# Designing a minibinder against a NIPSNAP domain-containing protein

The target was a bacterial NIPSNAP domain-containing protein.

Target sequence: MYISRLTFHTLPGRTHEVEEKLITLLHWVEKAGGGRARVMRTHFGSLGAPDLIFEQEVEDPGTLETQIKKVTENRDFQQWAKEVSALLEQSSKRELYQITSPQSRVISLGEAA

Starting minibinder: GDFSLTRFLGIDLDRASEGEAALFLYAFNFYDPVNMFAPDATLEEYREIAARGEAELERSLRRAGVPAEERERQLARYREAVEAILASR

A model of the two together, with the target as the first chain:
Amino acid sequence: MYISRLTFHTLPGRTHEVEEKLITLLHWVEKAGGGRARVMRTHFGSLGAPDLIFEQEVEDPGTLETQIKKVTENRDFQQWAKEVSALLEQSSKRELYQITSPQSRVISLGEAA
Amino acid sequence: GDFSLTRFLGIDLDRASEGEAALFLYAFNFYDPVNMFAPDATLEEYREIAARGEAELERSLRRAGVPAEERERQLARYREAVEAILASR
């Protein structure tokens, strides 16, 4: 299980506009079979922190690539991409995080004694 | 068409070395502008994005302590991935 994170550095004063467009991306990703997706605005960040983050859960990178292809097949995607690109200081960056799965274990009621 | 970056790279991220994981990330960060975030860029603009990505990959490999021979291999694979991505559009 992985988290895919897209980071967005918006032009000054344009963060609200990009955030609204990311809601559209959220719907397309969910329709494409994406895991739980979310849009986040950075409140406090270190130097260089993005202004917005789009995250989704994915089982593996192949699934992510398939979902990207389905999203880009949407008729409105090309116009959406142009509009978003015009509002960014740089192209979005993707990071992929592997979620570490804790081992399941049975905890006896007597172990805490 | 039928191009898949994940099949092209053939990297199992659950077992990847630091060098392979870095290669995968930076190849995907070239895939994204070509296919999602800069669809109207010129070939020259894509080449500039790829060159920046290659420089960032090299720095990442050096920070991770990846030996020079492996760094050169992963950089060569990155360049191959860039060409494959561009050819697929």

All structures and effects on binding described here were predicted by computation, not measured.

## The binder's N-terminal loop

The starting design served as the reference, the best design so far, on which each candidate was built and against which it was judged. The first replacement was F3Y, in a loop where binder F3 hydrogen-bonded through its backbone to target K69. The candidate underperformed in silico and could not be placed on the target with confidence. Tyrosine adds only a hydroxyl and can make the same backbone bond, so that contact did not explain the result.

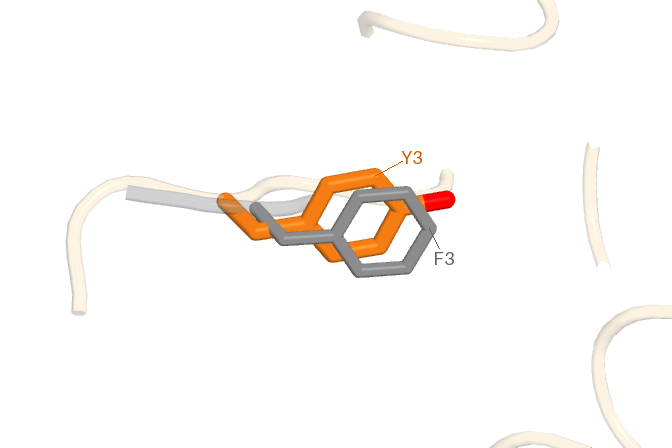
Close-up of F3Y, with the old side chain gray and the new one orange; target residues, blue in other close-ups, are too distant to appear. Dashes in these pictures mark polar contacts in a single prediction; the discussion ignores those that don't recur across predictions.

F3M exchanged the same ring, at the backbone contact with target K69, for a flexible hydrophobic chain. This candidate was expected to be a weaker binder than the reference. No reliable binding mode emerged. The shape of phenylalanine may have helped to organize the loop.

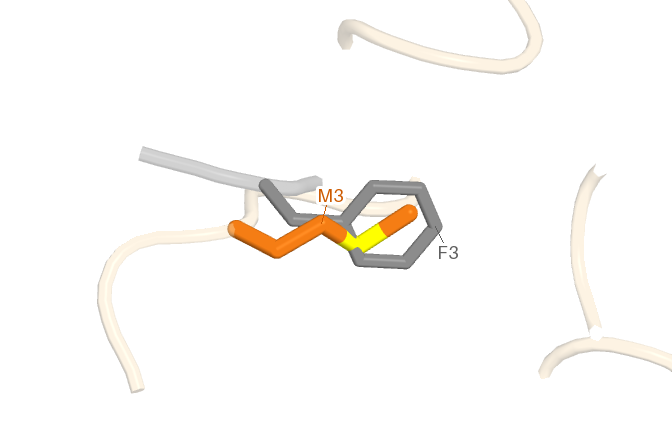
Close-up of F3M, with no target residue near enough to be drawn.

## The binder's second and third helices

N29D put a negative charge in the second helix, where binder N29 lay against target R94 and hydrogen-bonded to its backbone. The replacement was predicted to be harmless but no improvement, and it was not kept. D29 instead met target K93 in a salt bridge. Binder L25 gained contact with target L96, binder Y31 moved from target I68 to E65, and binder M36 and F37 lost target I68 and L6, respectively. Gains and losses probably cancelled.

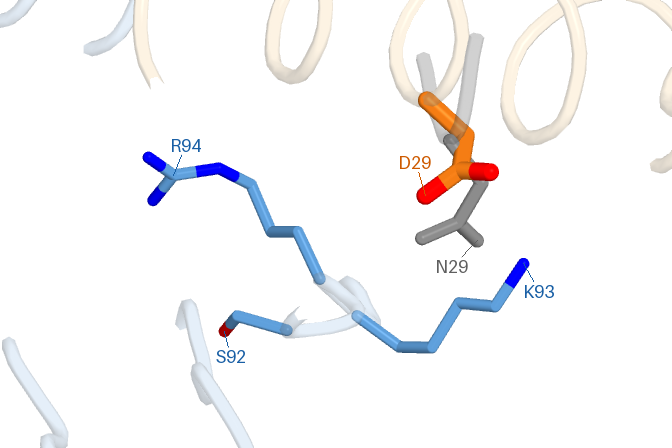
N29D beside target S92, K93 and R94.

L57F enlarged a residue of the binder's third helix that had no persistent contact with the target. It was predicted to be harmful, and the arrangement of the complex became uncertain. The ring may have disturbed the binder's own packing, although the contacts gave no evidence on this.

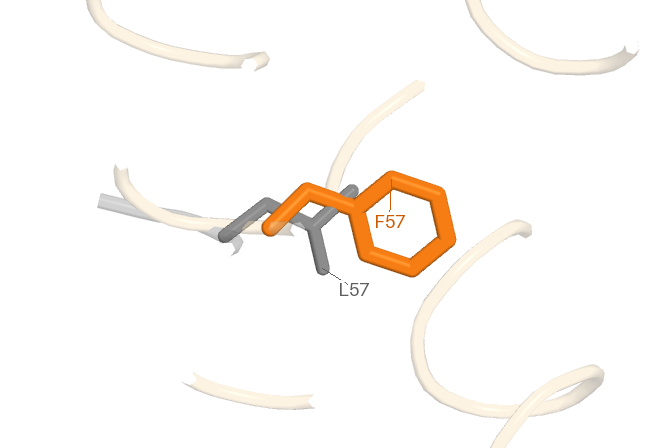
Close-up of L57F, with no target residue within drawing range.

## Along the target helix from P61 to K69

F3P placed proline where the backbone of binder F3 bonded to target K69. The candidate underperformed the reference by a wide margin in silico, with no dependable placement on the target. Proline has no amide hydrogen and restricts backbone angles, and either property could have upset a loop that bound through its main chain.

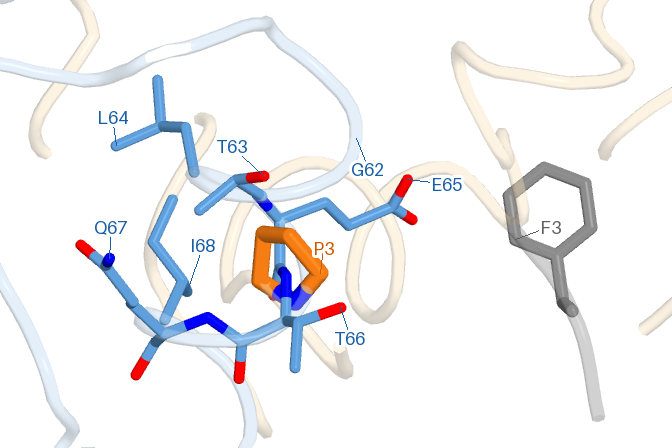
F3P overlaid on the earlier design's pose, with target residues G62 through I68.

F28D substituted a small acid for the ring of binder F28, which rested on target L64, E65 and I68 from the second helix. A much weaker binder was expected, and the model did not settle on a complex. Aspartate probably failed on both shape and charge, leaving the target's leucine and isoleucine uncovered while repelling its glutamate.

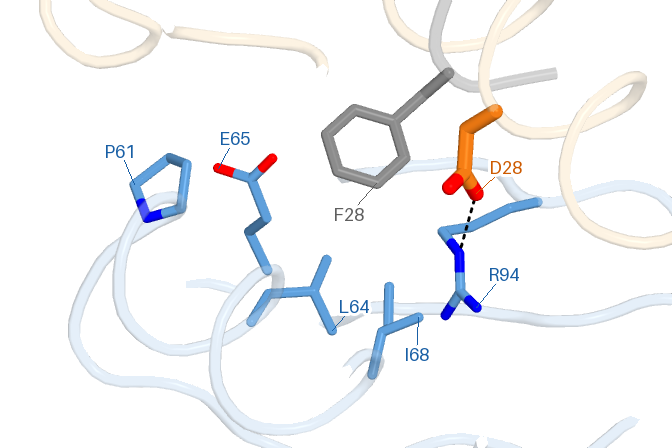
F28D among target P61, L64, E65, I68 and R94.

L5R brought a positive charge into the first helix, where the backbone of binder L5 hydrogen-bonded to target E65. The prediction was that it would be harmful. The docking was too uncertain to yield contacts. Although arginine can pair with glutamate, leucine may have mattered more as a hydrophobic support for this short helix.

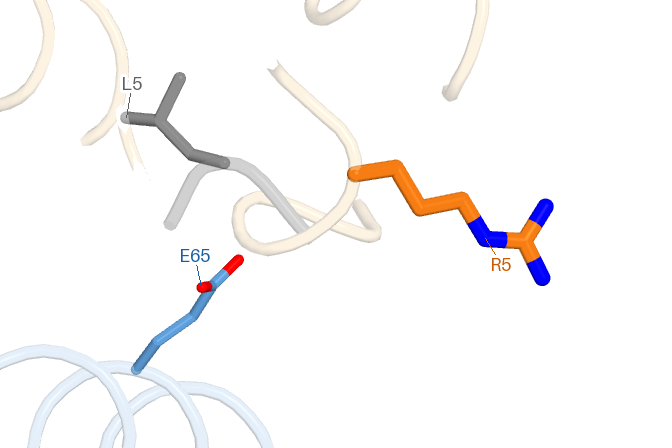
L5R overlaid on the earlier design's pose, next to target E65.

With F3R, a long cationic side chain occupied the binder position whose backbone met target K69. This candidate underperformed in silico, and its binding mode was unresolved. Repulsion from the lysine could not explain the uncharged variants, so a likelier common reason was that phenylalanine's particular shape and nonpolar character supported the local structure.

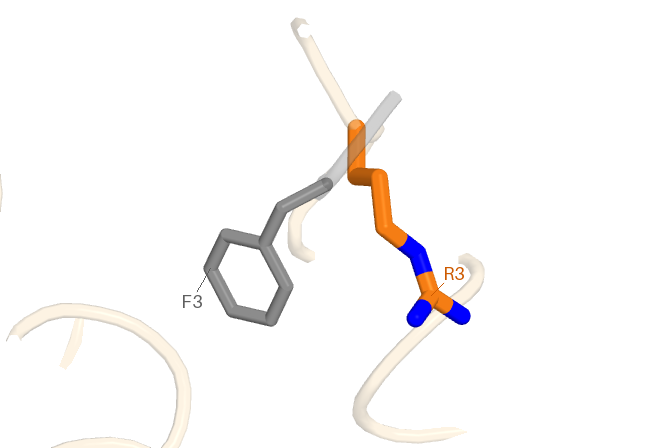
Close-up of F3R, with no target residue close enough to show.

## The target strand at R94 and the patch around F77

L25N made a position in the second helix polar. Binder L25 had only grazed target R94, E95 and L96. The candidate performed about as well as the reference in silico and was not carried forward. N25 brushed only target E95. Binder Y31 left target I68 to lie against and hydrogen-bond to E65, while binder N29 and M36 lost their packing with target R94 and I68, respectively. So light a contact apparently tolerated a polar side chain.

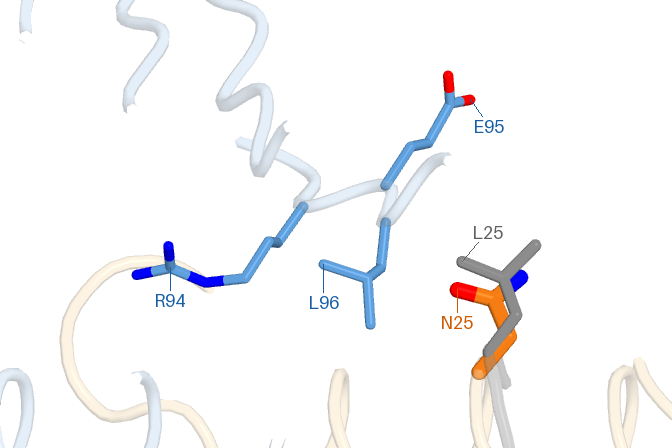
N25 and the leucine it replaces in L25N, facing target R94, E95 and L96.

M36L shortened and branched a binder loop residue that lay against target I68 and F77. The candidate outperformed the starting design in silico and became the reference. L36 itself made no lasting target contact. Elsewhere, binder F28 reached target R94, binder Y31 hydrogen-bonded to target E65, and the backbone of binder D14 bonded to target Y2. Binder Y31, F37 and P39 lost contact with target I68, L6 and A81, respectively. The benefit was probably indirect, with leucine letting the rest of the interface settle differently.

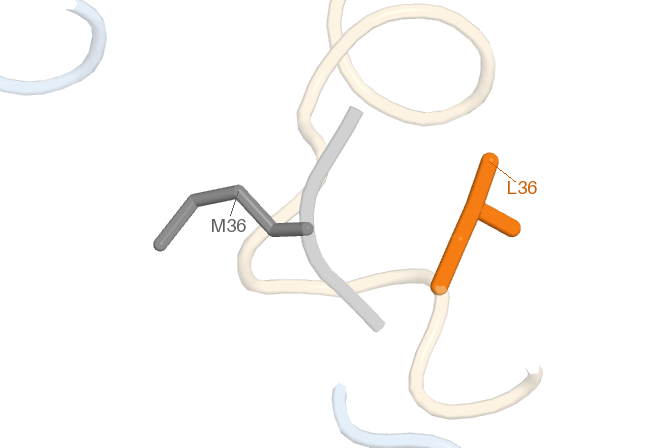
M36L with the old binder overlaid on the new pose and no target residue near enough to be drawn.

## The binder's N-terminal segment opposite target Y2, P61, E65 and K69

F3M was then tested in the reference carrying M36L, where the backbone of binder F3 still bonded to target K69. Here it was predicted to be very harmful, and no trustworthy complex was obtained. The change at binder position 36 had evidently not relieved the apparent need for phenylalanine in this loop.

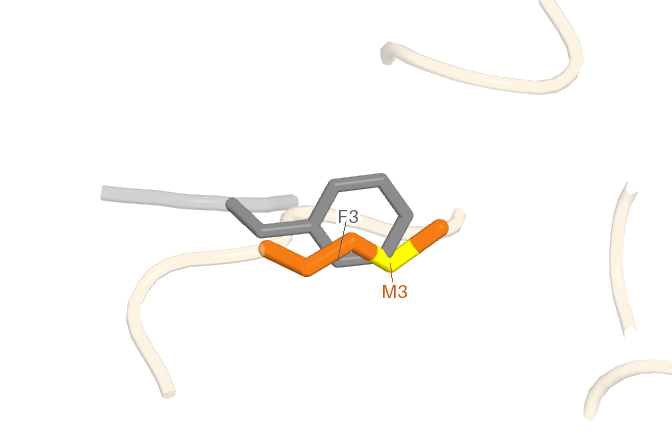
Close-up of F3M, with no target residue in drawing range.

L13Y introduced an aromatic ring into the loop where binder L13 touched target Y2 and P61. The candidate was expected to be a stronger binder, so the reference now carried both M36L and L13Y. Y13 retained only the contact with target P61. The backbone of binder L36 gained a hydrogen bond to target S85, while binder D14 lost its backbone bond to target Y2 and its bond to Q98. Aromatic rings often stack well on proline, which may have outweighed those losses.

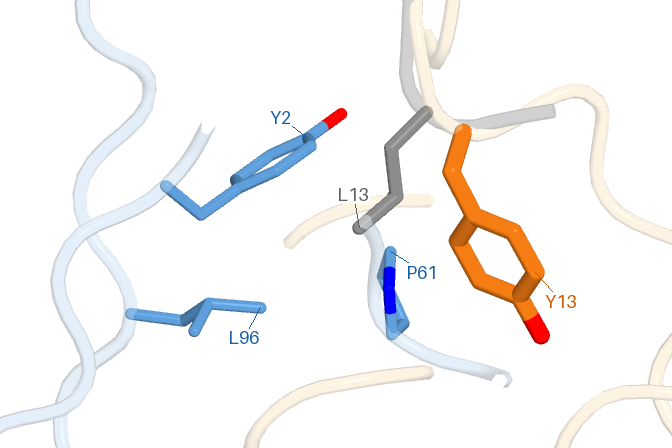
L13Y with target Y2, P61 and L96.

L5E placed an acid where the backbone of binder L5 bonded to target E65. In silico, the candidate underperformed severely, and its position on the target was left in doubt. Like charges may have repelled each other, but since arginine had also fared poorly, loss of the hydrophobic leucine was the more general explanation.

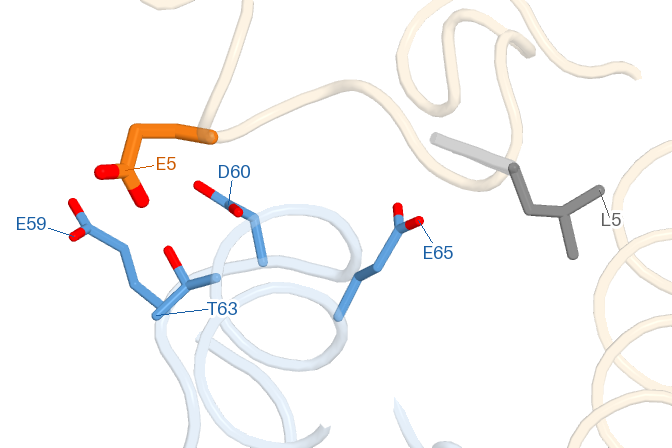
L5E overlaid on the earlier design's pose, near target E59, D60, T63 and E65.

## Around target R94, Y2 and I68

D32R reversed the charge of binder D32, a loop residue that formed a salt bridge with target R94. The replacement was predicted to be highly harmful. R32 found no stable partner and the binder shifted, with binder N29 no longer lying against target R94 and binder P33 and V34 leaving target F77. Turning an attraction into a repulsion probably dislodged the neighboring residues as well.

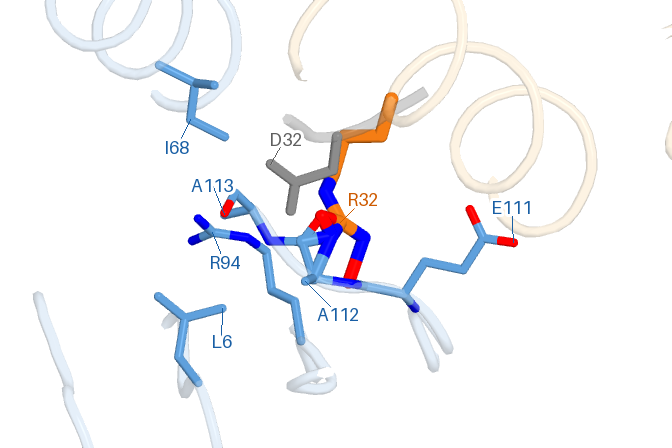
D32R with target L6, I68, R94 and E111 through A113.

D14I put a branched hydrophobic residue in the loop where binder D14 hydrogen-bonded to target Y2. The result was expected to be a far weaker binder, for which no clear docking was found. Isoleucine's side chain cannot accept a hydrogen bond, and its branching close to the backbone may also have strained the loop.

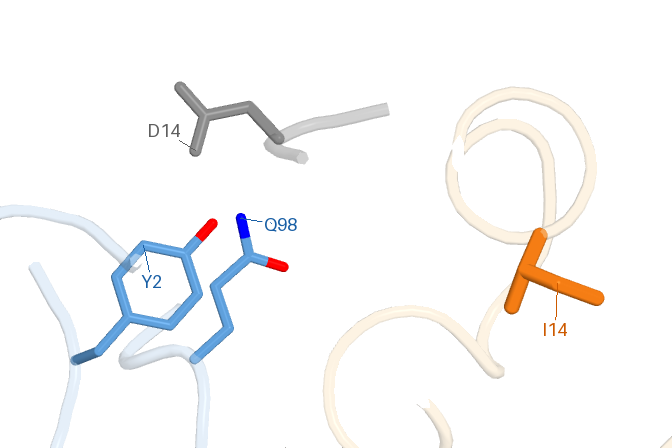
D14I overlaid on the earlier design's pose, with target Y2 and Q98.

F28M kept binder position 28 hydrophobic but removed the ring that now covered target L64, E65, I68 and R94. The candidate underperformed the reference in silico. M28 only skimmed target I68 and R94, and binder N35 lost its backbone hydrogen bonds and packing with target S92. Together with F28D, this suggested that the site needed a broad nonpolar surface, which methionine supplied only in part.

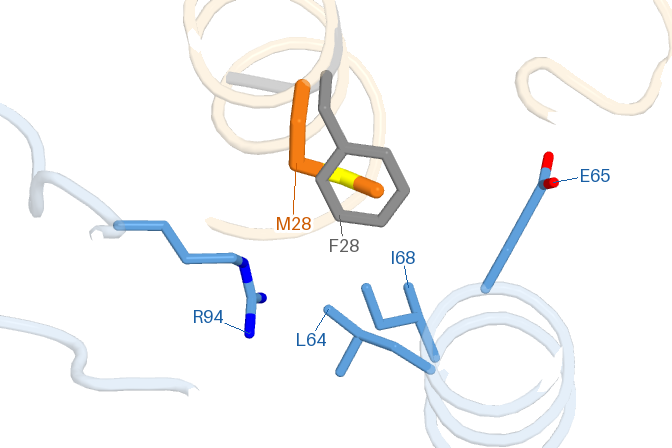
F28M among target L64, E65, I68 and R94.

D14V tested a smaller hydrophobic residue in place of the binder aspartate bonded to target Y2. It was predicted to be strongly harmful, and the complex could not be modelled reliably. Because valine fared like isoleucine, size was probably not the issue. Both lack the carboxylate and both branch at the beta carbon, so these candidates could not separate the two causes.

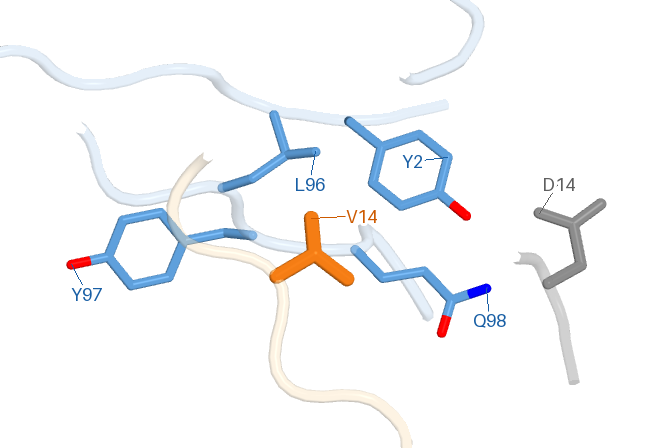
D14V overlaid on the earlier design's pose, with target Y2, L96, Y97 and Q98.

## The target segment from S92 to L96

N35F set a large ring in the loop where binder N35 nestled against target S92 and used its backbone to hydrogen-bond to that residue, including to its main chain. This candidate fell far short of the reference in silico, with no convincing bound arrangement. Phenylalanine may have been too bulky for so close an approach, or less suited than asparagine to the turn of the loop.

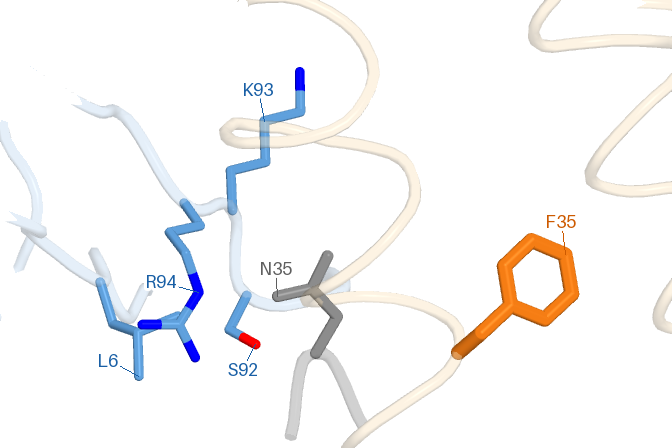
N35F overlaid on the earlier design's pose, with target L6, S92, K93 and R94.

L25I moved the branch point of binder L25, which lightly touched target R94 and E95. The replacement was predicted to be helpful and was kept. I25 made glancing contact with target R94, E95 and now L96. Binder N35 lost its backbone hydrogen bonds to target S92, and binder L36 lost contact with target W80. Isoleucine may have fitted the strand better, but the contacts did not clearly account for the gain.

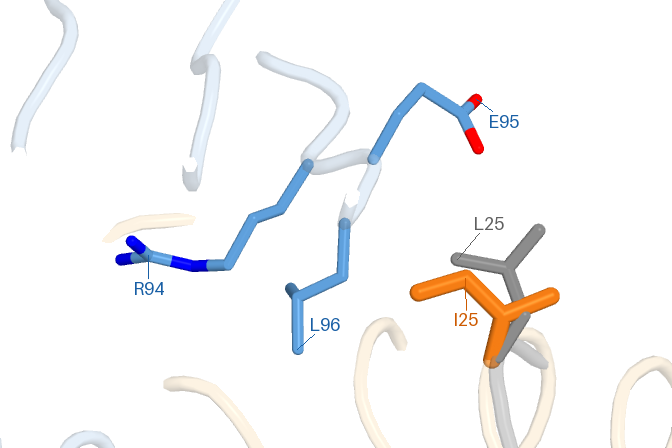
L25I opposite target R94, E95 and L96.

## The whole interface

The best design combined L13Y, L25I and M36L. It was expected to be a much stronger binder than the starting design, and its interface was predicted with confidence.

Final sequence: GDFSLTRFLGIDYDRASEGEAALFIYAFNFYDPVNLFAPDATLEEYREIAARGEAELERSLRRAGVPAEERERQLARYREAVEAILASR

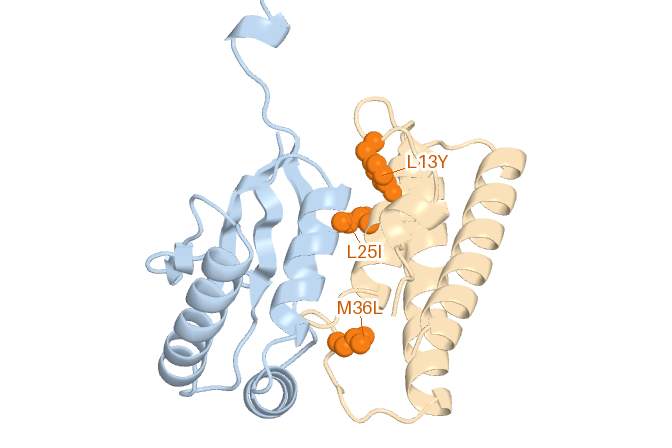
The final complex, with the target pale blue, the binder pale orange and the side chains changed by L13Y, L25I and M36L as orange spheres.

The predictions favored aromatic residues against the target helix that begins at P61: phenylalanine at binder position 28, spanning target L64, E65, I68 and the nearby R94, and tyrosine at binder position 13 on target P61. Target E65 was also a hub for hydrogen bonds from binder S4, L5, T6 and Y31. Farther along, binder P33 and V34 covered target F77, binder F37 lay on target S85, L88 and S91, and binder D40 paired with target K82, although these loop positions were never varied.

Among polar contacts, the predictions favored aspartate at binder position 14 for target Y2, aspartate at 32 for target R94, and asparagine at 35 for target S92. Binder position 29 accepted asparagine or aspartate. Side chains with little direct contact mattered too: the preferred binder had phenylalanine at 3, isoleucine at 25, and leucine at 5, 36 and 57.

The changes to avoid in the binder, according to the predictions, were removing the ring at 28, placing a positive charge at 32, putting beta-branched hydrophobic residues at 14, adding a bulky ring at 35 or 57, introducing either charge at 5, and giving up the phenylalanine at 3.